# A minibinder for a nuclear transport factor 2 family protein

Our target is a nuclear transport factor 2 family protein from unclassified Dyadobacter.

Target sequence: MIQNSVPHYMGNLAASLPKIECVKGFIKAIWNENNHTEISNFLHDDFTDHSLPFTSLQGKAGLLIYLKELAKKVYHNTEILELSTLDELVICKIRIVTKLLGDKGNESIRPEIIDGYRDFRMSDGKIIGHWENDLRGGY

Starting binder sequence: KKKKKLTKSQKKIIKELEEEKKITEKLDEIKEKEMEEVEKEIKKAKKGSKRYKQLRRRRLHLAFIDVNLEAEIEMLEIKIEELMSQ

Modelled complex:
Amino acid sequence: MIQNSVPHYMGNLAASLPKIECVKGFIKAIWNENNHTEISNFLHDDFTDHSLPFTSLQGKAGLLIYLKELAKKVYHNTEILELSTLDELVICKIRIVTKLLGDKGNESIRPEIIDGYRDFRMSDGKIIGHWENDLRGGY
Amino acid sequence: KKKKKLTKSQKKIIKELEEEKKITEKLDEIKEKEMEEVEKEIKKAKKGSKRYKQLRRRRLHLAFIDVNLEAEIEMLEIKIEELMSQ
Repeated sequence: MIQNSVPHYMGNLAASLPKIECVKGFIKAIWNENNHTEISNFLHDDFTDHSLPFTSLQGKAGLLIYLKELAKKVYHNTEILELSTLDELVICKIRIVTKLLGDKGNESIRPEIIDGYRDFRMSDGKIIGHWENDLRGGY
Repeated sequence: KKKKKLTKSQKKIIKELEEEKKITEKLDEIKEKEMEEVEKEIKKAKKGSKRYKQLRRRRLHLAFIDVNLEAEIEMLEIKIEELMSQ
């Protein structure tokens, strides 16, 4: 039985899969693996990163510079704990495992765990906005 | 550098970017000094204590702030260079 109209729930679920794959890929390739040449595969040309504090850092170029500077000082790896969608939003509950690179020589120092959210607004199959929520975790 | 090709408007914008860069560099120095002070307190604190853990988390937080400031400095340098190379 095939109908022209799809139930609202079924339509939303089907429309969510490319968004989910894009966000998972972004976190894996750009944040975790520093494959910066792939950034335009995930980010819309009009991308704004609302998690960064300076207007000059808001676009793709700003995020790349931030990630390059981050990699000089901090080990970090982001795990997606839960992922949900609402219309054009992808809401990720995440865990960041992190420590200062200067602590590499002290193997007894355990990494810090930061839990919180990264939220993404999608447009044309790509990320056009990014927010961080509740990532303060203890700092 | 290529002084001959800059307009008065471009020189004004560059000066404004250099002022923003100078301010950001001062903030970065302040945060680096705060990190140094936290490092001293970490060395005094008993390993495994609540204070030791709090200090280590503050040090990490300061490092993230410093990353933001250093990224901004680099972006400002890029913007200045782009204007000067026109």

Every structure and every effect on binding here is a computational prediction, not a measurement.

## Along the binder's second helix

We begin with Leu60→Asp/Glu74→Tyr. Binder Leu60 rests against target Lys99, Leu100 and Glu112, while Glu74 lies on target Ile65, near the like charge of Glu69. The predicted verdict is strongly destabilizing for binding, so the starting design remains our incumbent, the design to beat. The variant cannot be placed reliably on the target, leaving no contacts to inspect. Putting a charge where leucine was packed may be costly, but we cannot separate the two replacements.

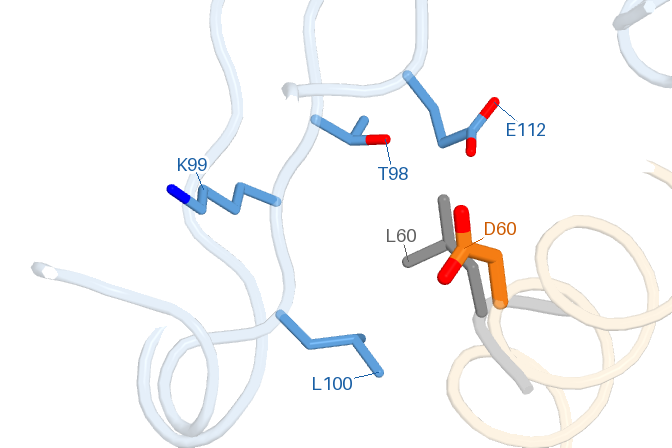
Leu60→Asp beside target Lys99, Leu100 and Glu112, with the old side chain gray, the new one orange and target residues blue. These views use one predicted model apiece and draw its polar contacts as dashes; the description keeps to bonds found in a majority of the models.

Next comes Phe64→Tyr/Glu72→Ile. Binder Phe64 touches target Leu70 and Val74, and Glu72 lies against target Phe54 while hydrogen bonding to Ser56. This variant is predicted to bind far more weakly than the incumbent. Tyr64 adds a hydrogen bond to target Thr98, while Ile72 reaches target Leu57 but gives up the bond to Ser56. Binder Leu69 and Ile78 also lose their packing, so the trouble may lie toward that end of the helix.

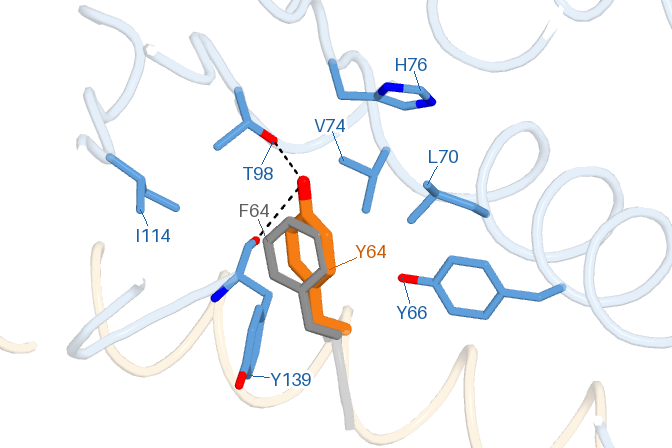
Phe64→Tyr among target Leu70, Val74 and Thr98.

Now consider Ala63→Asp/Glu70→Tyr. Binder Ala63 only grazes target Lys73 and Leu100, while Glu70 forms a salt bridge with that lysine and sits against target Glu69. The computed outcome is strongly negative for binding. Asp63 takes over the bridge, and Tyr70 keeps only the Glu69 contact. Farther away, binder Arg57 and Arg59 lose their salt bridges, which suggests that the new pairing comes at the expense of the helix's overall fit.

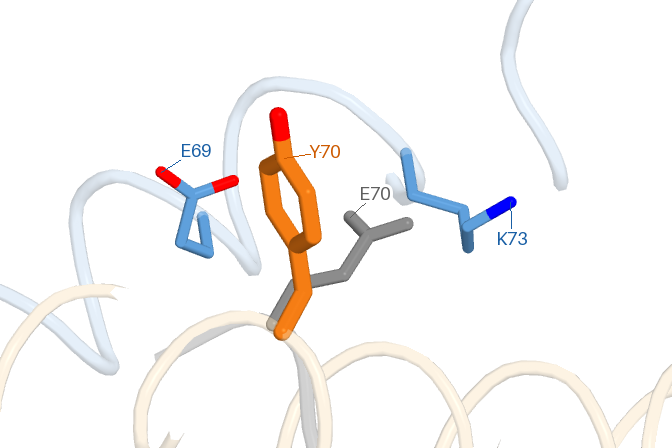
Glu70→Tyr next to target Glu69 and Lys73.

Take Arg57→Asn/Met75→Pro. Binder Arg57 pairs with target Glu112, and Met75 spreads over target Ser56, Leu57 and Ile65. Placed in the incumbent, these replacements shift predicted binding sharply for the worse. Asn57 hardly reaches its partner, Pro75 loses target Ser56, and binder Leu60 and Leu69 shed contacts too. Proline is the natural suspect, since it lacks the backbone amide hydrogen that a helix uses for its own bonding.

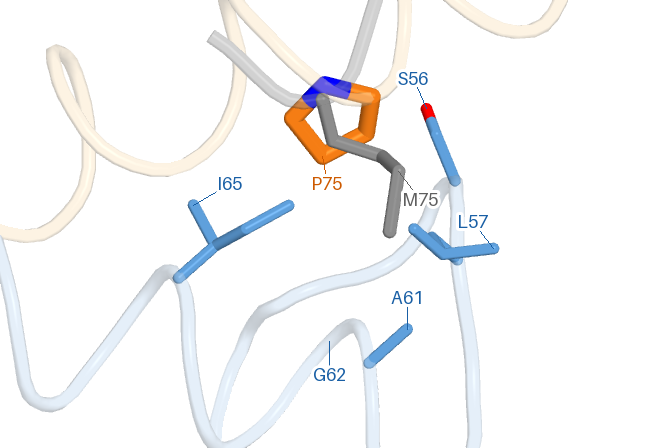
Met75→Pro with target Ser56, Leu57 and Ile65.

We turn to Ala71→Ile/Ile78→Asp. Binder Ala71 sits among target Leu57, Ile65, Tyr66 and Glu69, and Ile78 leans on that same Ile65. In the prediction, the pair appears to impair binding severely, and no dependable bound arrangement emerges. A branched side chain may be too large for the space alanine fills, although trading a hydrophobic contact for a charge at position 78 could also contribute.

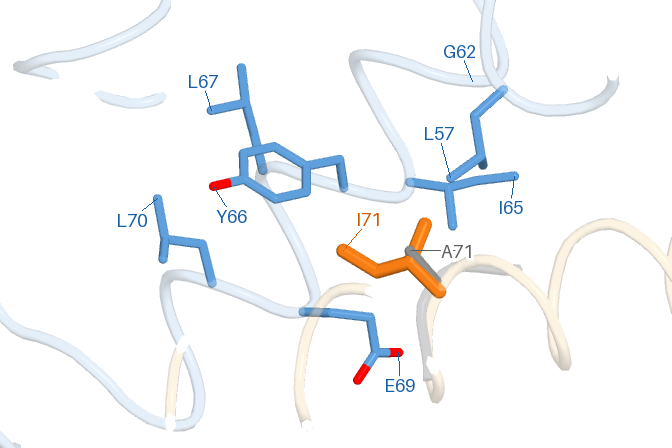
Ala71→Ile, overlaid on the earlier design's pose, among target Leu57, Ile65, Tyr66 and Glu69.

## Around target Glu112 and Val74

Still working from the starting design, we try Arg57→Asn/Arg59→Asn. These binder arginines form salt bridges with target Glu112 and Asp103, respectively, and Arg59 also touches target Leu100. The predicted verdict is neutral for binding, so the incumbent stays.

Asn57 hydrogen bonds to target Glu112, Asn59 retains the Leu100 contact, and binder Leu60 and Phe64 gain packing. Apparently these bridges can be traded for other contacts. With Asn57 tolerated here, our earlier suspicion of Pro75 grows.

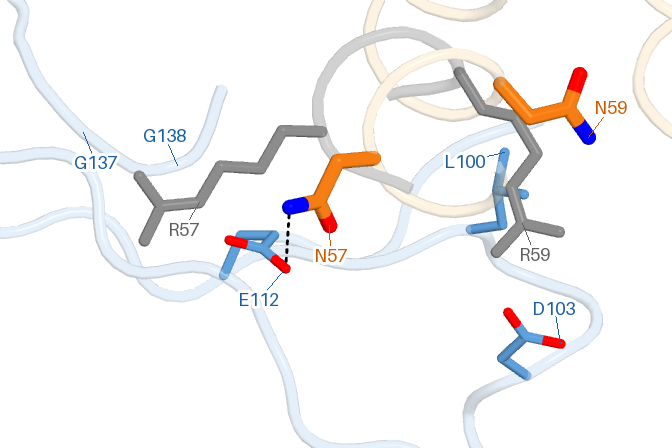
Arg57→Asn/Arg59→Asn near target Leu100, Asp103 and Glu112.

Our next variant is Arg57→Phe/His61→Arg. Binder Arg57 has its bridge to target Glu112, and His61 rests on target Tyr139. This binder is predicted to bind more strongly than the incumbent, and we carry both replacements forward.

Phe57 settles against target Ile114, Gly137 and Gly138, while Arg61 finds no lasting partner. Glycines leave their backbone accessible to a flat ring, so the new packing is a plausible explanation, though neither replacement is tested alone.

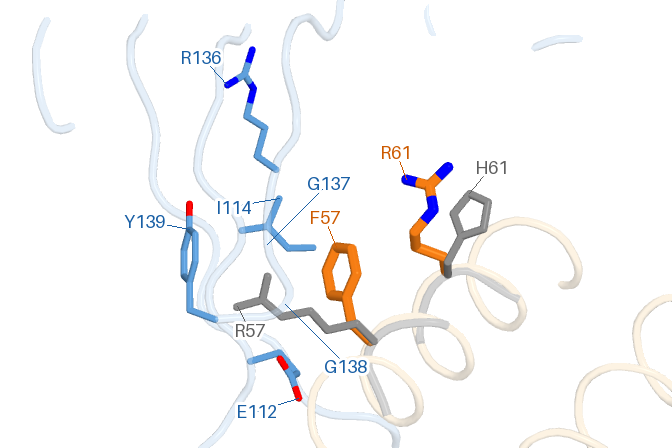
Arg57→Phe/His61→Arg with target Glu112, Ile114, Gly137, Gly138 and Tyr139.

On this new incumbent we make Leu60→Pro/Glu70→Leu. Binder Leu60 now contacts target Glu112, and Glu70 bridges to target Lys73 beside Glu69. The computed outcome is negative for binding. Pro60 touches target Leu100 instead, and Leu70 stays against target Glu69 without the bridge. Any relief from charge repulsion seems to be outweighed by the lost ion pair, strain from a helical proline, or both.

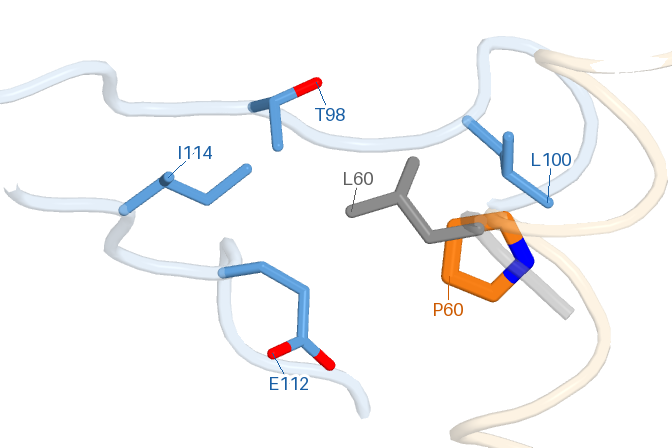
Leu60→Pro beside target Thr98, Leu100 and Glu112.

Consider Phe64→Tyr/Lys79→Asp. Binder Phe64 lies on target Leu70 and Val74, and Lys79 meets target Ser56. Placed in the incumbent, the pair leaves predicted binding about where it was, and is not kept. Tyr64 again hydrogen bonds to target Thr98, while Asp79 only brushes Ser56. A gain and a loss could be cancelling, or both could be minor. Tyrosine looks tolerable, which points toward Ile72 as the likelier problem in its earlier pairing.

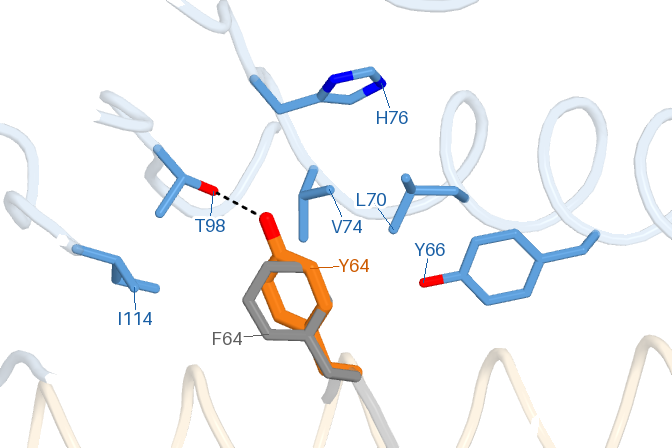
Phe64→Tyr with target Leu70, Val74, His76 and Thr98.

Now we try Phe57→Trp/Phe64→Asp. The binder's ring at 57 covers target Ile114, Gly137 and Gly138, and its ring at 64 meets target Leu70 and Val74. The change appears to have essentially no effect on modelled binding, so both phenylalanines stay.

Trp57 extends to target Arg136, and Asp64 exchanges hydrophobic packing for a hydrogen bond to target Tyr66. Binder Lys53, Leu60 and Asn68 also gain contacts. Together these additions may compensate for the missing ring.

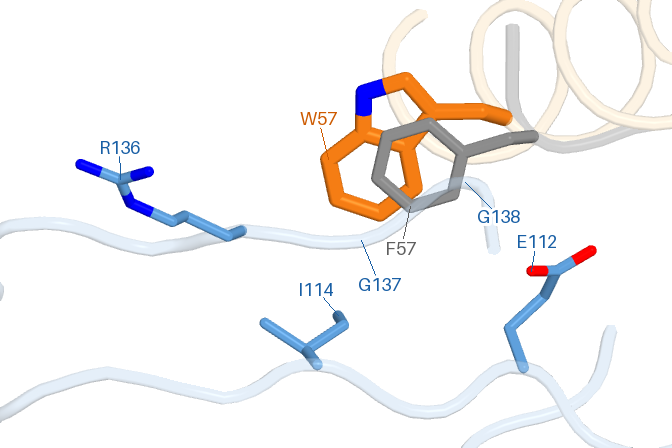
Phe57→Trp alongside target Ile114, Arg136, Gly137 and Gly138.

## The target loop at Pro53 and Phe54

Next is Phe57→Lys/Asn68→Leu. Binder Phe57 sits on the target patch of Ile114, Gly137 and Gly138, while Asn68 touches target Pro53. The predicted verdict is stabilizing for binding. This variant becomes the incumbent, carrying Lys57, Arg61 and Leu68.

Lys57 leaves the patch to lie against target Glu112, and Leu68 spans target Pro53 and Tyr66. Binder Leu60 and Phe64 both pick up target Thr98, although Arg59 loses its bridge. Leucine plausibly suits the proline and tyrosine rings better than a polar amide does, but the credit belongs to the pair.

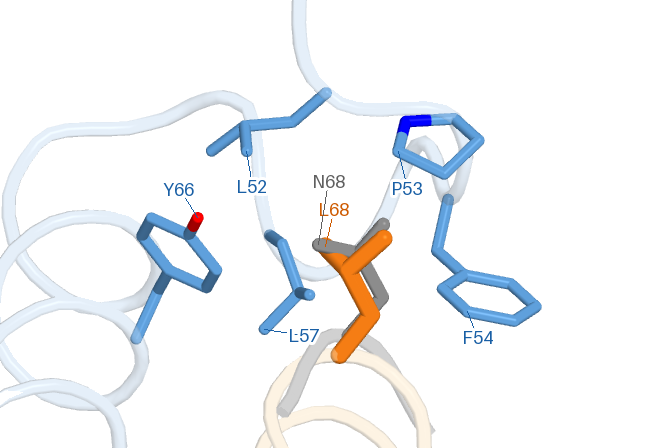
Asn68→Leu among target Pro53, Phe54 and Tyr66.

From there we test Ala63→Val/Glu72→Arg. Binder Ala63 skims target Val74 and Leu100, and Glu72 contacts target Phe54 and hydrogen bonds to Ser56. This binder is expected to bind more weakly than the incumbent. Val63 reaches target Lys73 and Leu100, but binder Leu60 and Phe64 lose some packing. Arg72, like isoleucine before it, keeps target Phe54 without the Ser56 bond. That repeated loss is suggestive, though crowding by valine may also matter.

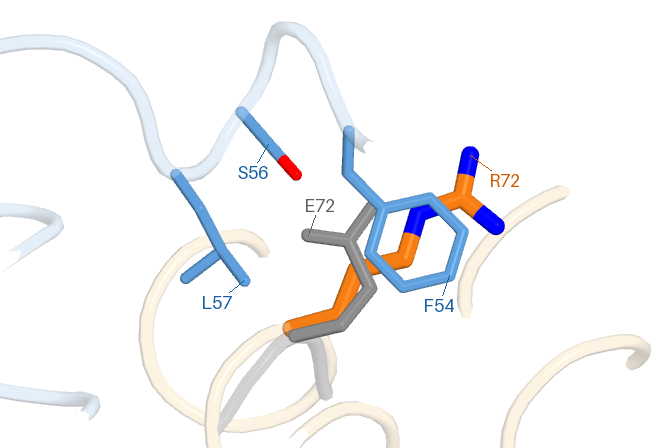
Glu72→Arg beside target Phe54, Ser56 and Leu57.

Now take Leu68→Asp/Leu69→Phe. Binder Leu68 lies across target Pro53 and Tyr66, and Leu69 meets target Phe54. Against the incumbent, the computed outcome is negative for binding. Asp68 loses target Tyr66, whereas Phe69 keeps its predecessor's partner. This fits a preference for a nonpolar side chain at 68, without ruling out a cost from the bulkier residue next door.

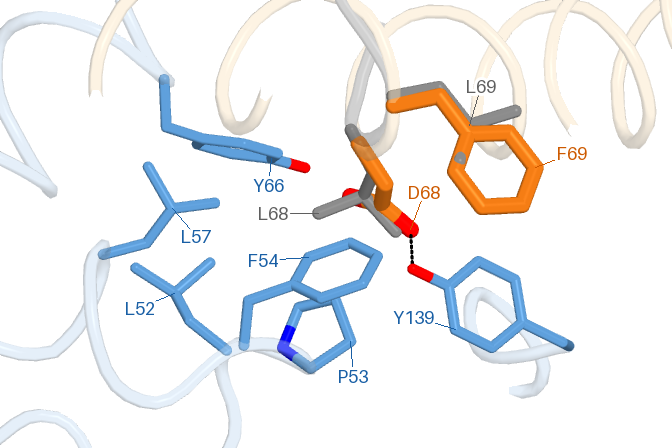
Leu68→Asp/Leu69→Phe with target Pro53, Phe54 and Tyr66.

We move to Phe64→Leu/Leu69→Asp. In the incumbent, Phe64 reaches target Leu70, Val74, Thr98 and Tyr139, and Leu69 rests on target Phe54. Together the replacements cause a large unfavorable shift in predicted binding. Leu64 retains only target Val74, Asp69 scarcely meets Phe54, and binder Glu70 loses its bridge to target Lys73. Packing thins at both sites, and leucine cannot offer the hydrogen bond that may have helped Asp64.

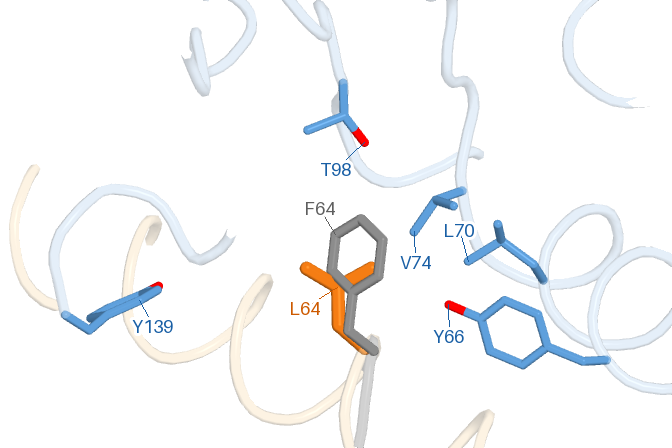
Phe64→Leu among target Leu70, Val74, Thr98 and Tyr139.

## The target helix from Ile65 to Lys73

Here we combine Phe64→Leu/Ala71→Gly. Binder Phe64 starts with those same partners, and Ala71 nestles among target Leu57, Ile65, Tyr66 and Glu69. The pair appears to impair modelled binding greatly. Leu64 again holds only target Val74, and Gly71 makes just glancing contacts. Glycine removes a packed methyl group and tends to loosen a helix, so both replacements could contribute.

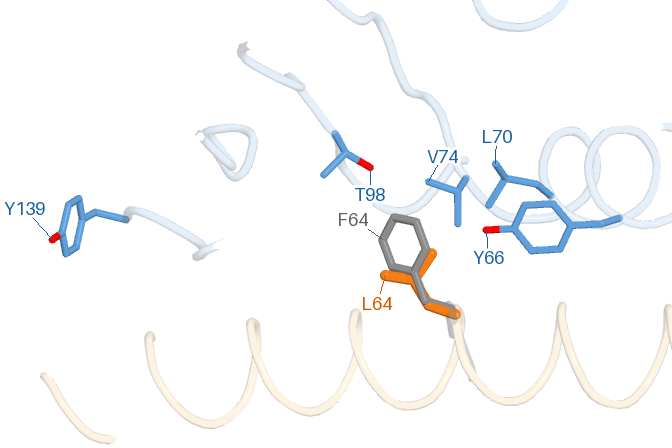
Phe64→Leu with target Tyr66, Leu70, Val74 and Thr98.

Next comes Glu70→Asp/Met84→Leu. Binder Glu70 pairs with target Lys73 near Glu69, while Met84 has no regular contact with the target. The predicted verdict is neutral for binding, and we keep the incumbent. Asp70 preserves the salt bridge, and Leu84 stays out of the interface. Negative charge therefore seems to matter more than side-chain length at position 70.

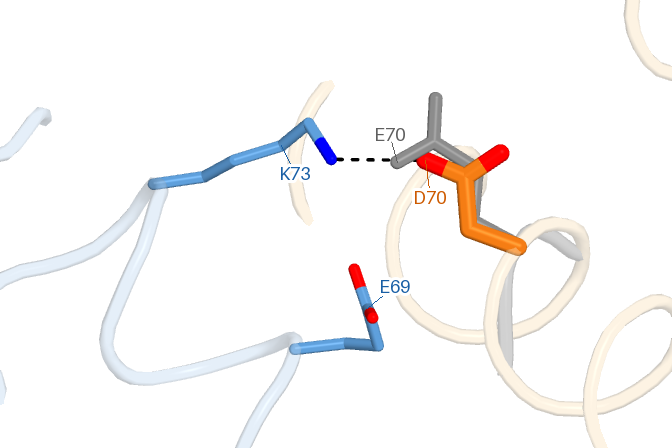
Glu70→Asp beside target Glu69 and Lys73.

Consider Asp66→Ser/Val67→His. Binder Asp66 also bridges to target Lys73, and Val67 fits among target Tyr66, Glu69, Leu70 and Lys73. This variant is predicted to bind much more weakly than the incumbent. Ser66 hardly reaches the lysine, and His67 loses target Tyr66. The likely costs are a missing charge pair and a larger, more polar ring in valine's space, in proportions we cannot tell.

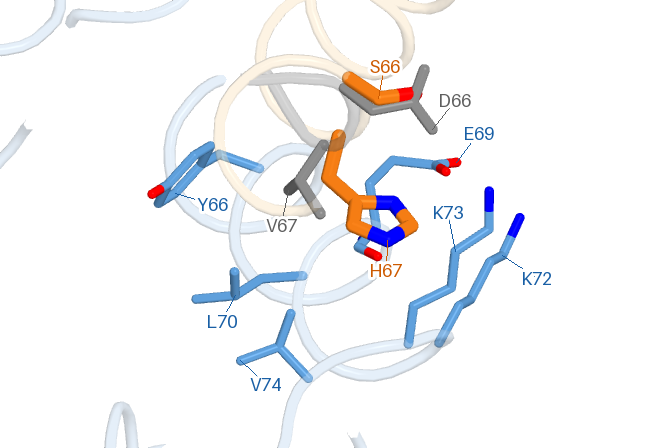
Asp66→Ser/Val67→His facing target Tyr66, Glu69, Leu70 and Lys73.

Now we try Ala71→Asp/Glu72→Asp. Binder Ala71 contacts target Leu57, Ile65, Tyr66 and Glu69, and Glu72 reaches target Phe54 and Ser56. The computed outcome is strongly negative for binding. The placement is too uncertain to show contacts, so we can only reason from chemistry. Asp71 would bring a negative charge into a largely hydrophobic site beside target Glu69, and the shorter Asp72 might miss target Ser56.

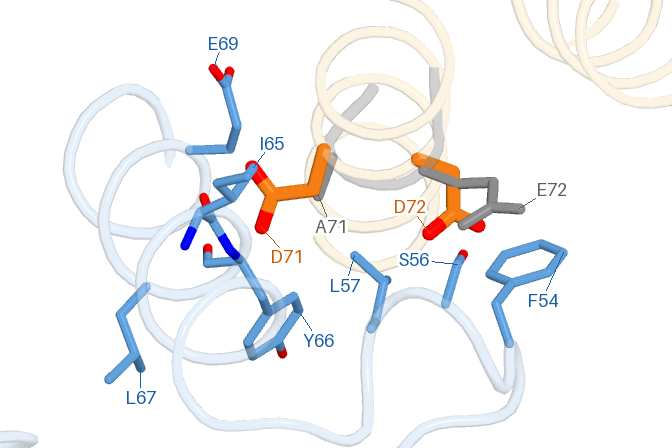
Ala71→Asp/Glu72→Asp, overlaid on the earlier design's pose, near target Phe54, Ser56, Ile65 and Glu69.

We turn to Phe64→Tyr/Ala71→Ile. Binder Phe64 touches target Leu70, Val74, Thr98 and Tyr139, while Ala71 occupies its site between target Leu57 and the target helix. Placed in the incumbent, these replacements shift predicted binding steeply downward.

Tyr64 hydrogen bonds to target Thr98, and Ile71 keeps all of alanine's partners. Yet binder Glu74 and Met75 both lose target Ile65, and Met75 also loses Leu57. Since tyrosine was tolerated in an earlier variant, the likelier explanation is that isoleucine props the helices apart.

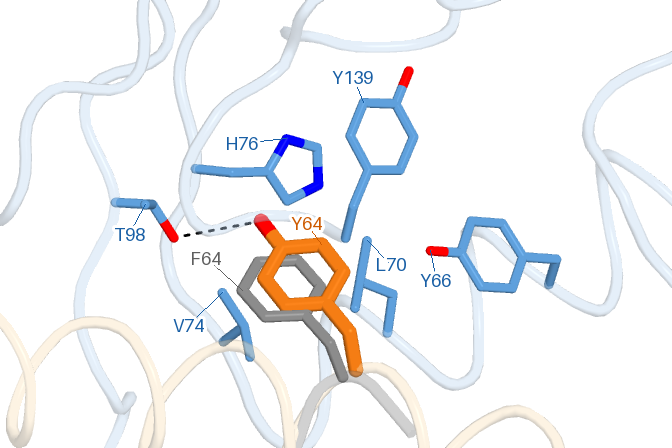
Phe64→Tyr near target Leu70, Val74, Thr98 and Tyr139.

## The interface as a whole

The best design overall carries Arg57→Lys/His61→Arg/Asn68→Leu. It is predicted to bind far better than the starting design, with a confidently modelled interface.

Final binder sequence: KKKKKLTKSQKKIIKELEEEKKITEKLDEIKEKEMEEVEKEIKKAKKGSKRYKQLRKRRLRLAFIDVLLEAEIEMLEIKIEELMSQ

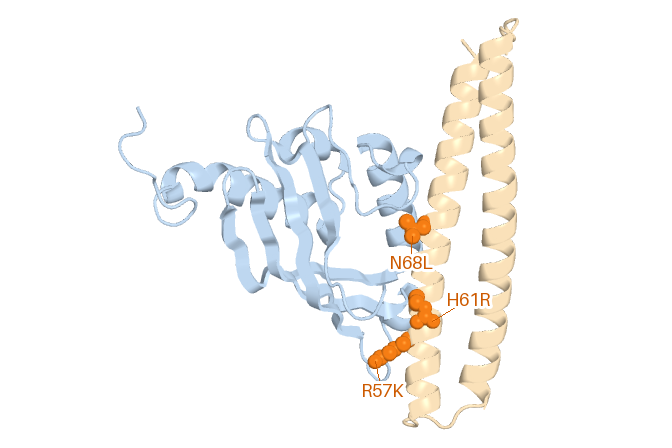
The final complex, with the target pale blue, the binder pale orange and side chains that differ from the start as orange spheres.

So what does this target want? Our replacements all come in pairs, so preferences at single positions remain inferences. The predictions favor a helix with a nonpolar face built from binder Leu60, Phe64, Val67, Leu68, Ala71 and Met75, with Leu69 beside target Phe54. Leucine at 68 suits target Pro53 and Tyr66. Alanine looks especially important at 71, where variants with larger, smaller and charged residues all fare far worse. Position 64 accommodates phenylalanine or tyrosine, and even aspartate alongside Trp57, while both leucine variants do poorly.

Around that face, the predictions favor acidic binder residues at 66 and 70 for target Lys73, and glutamate at 72 for target Ser56. Binder positions 57 and 59 are more permissive, and position 61 need not contact the target. What the predictions discourage is proline within the helix, aspartate in place of the leucines at 60, 68 and 69, and extra bulk at 67 or 71, where the two helices meet.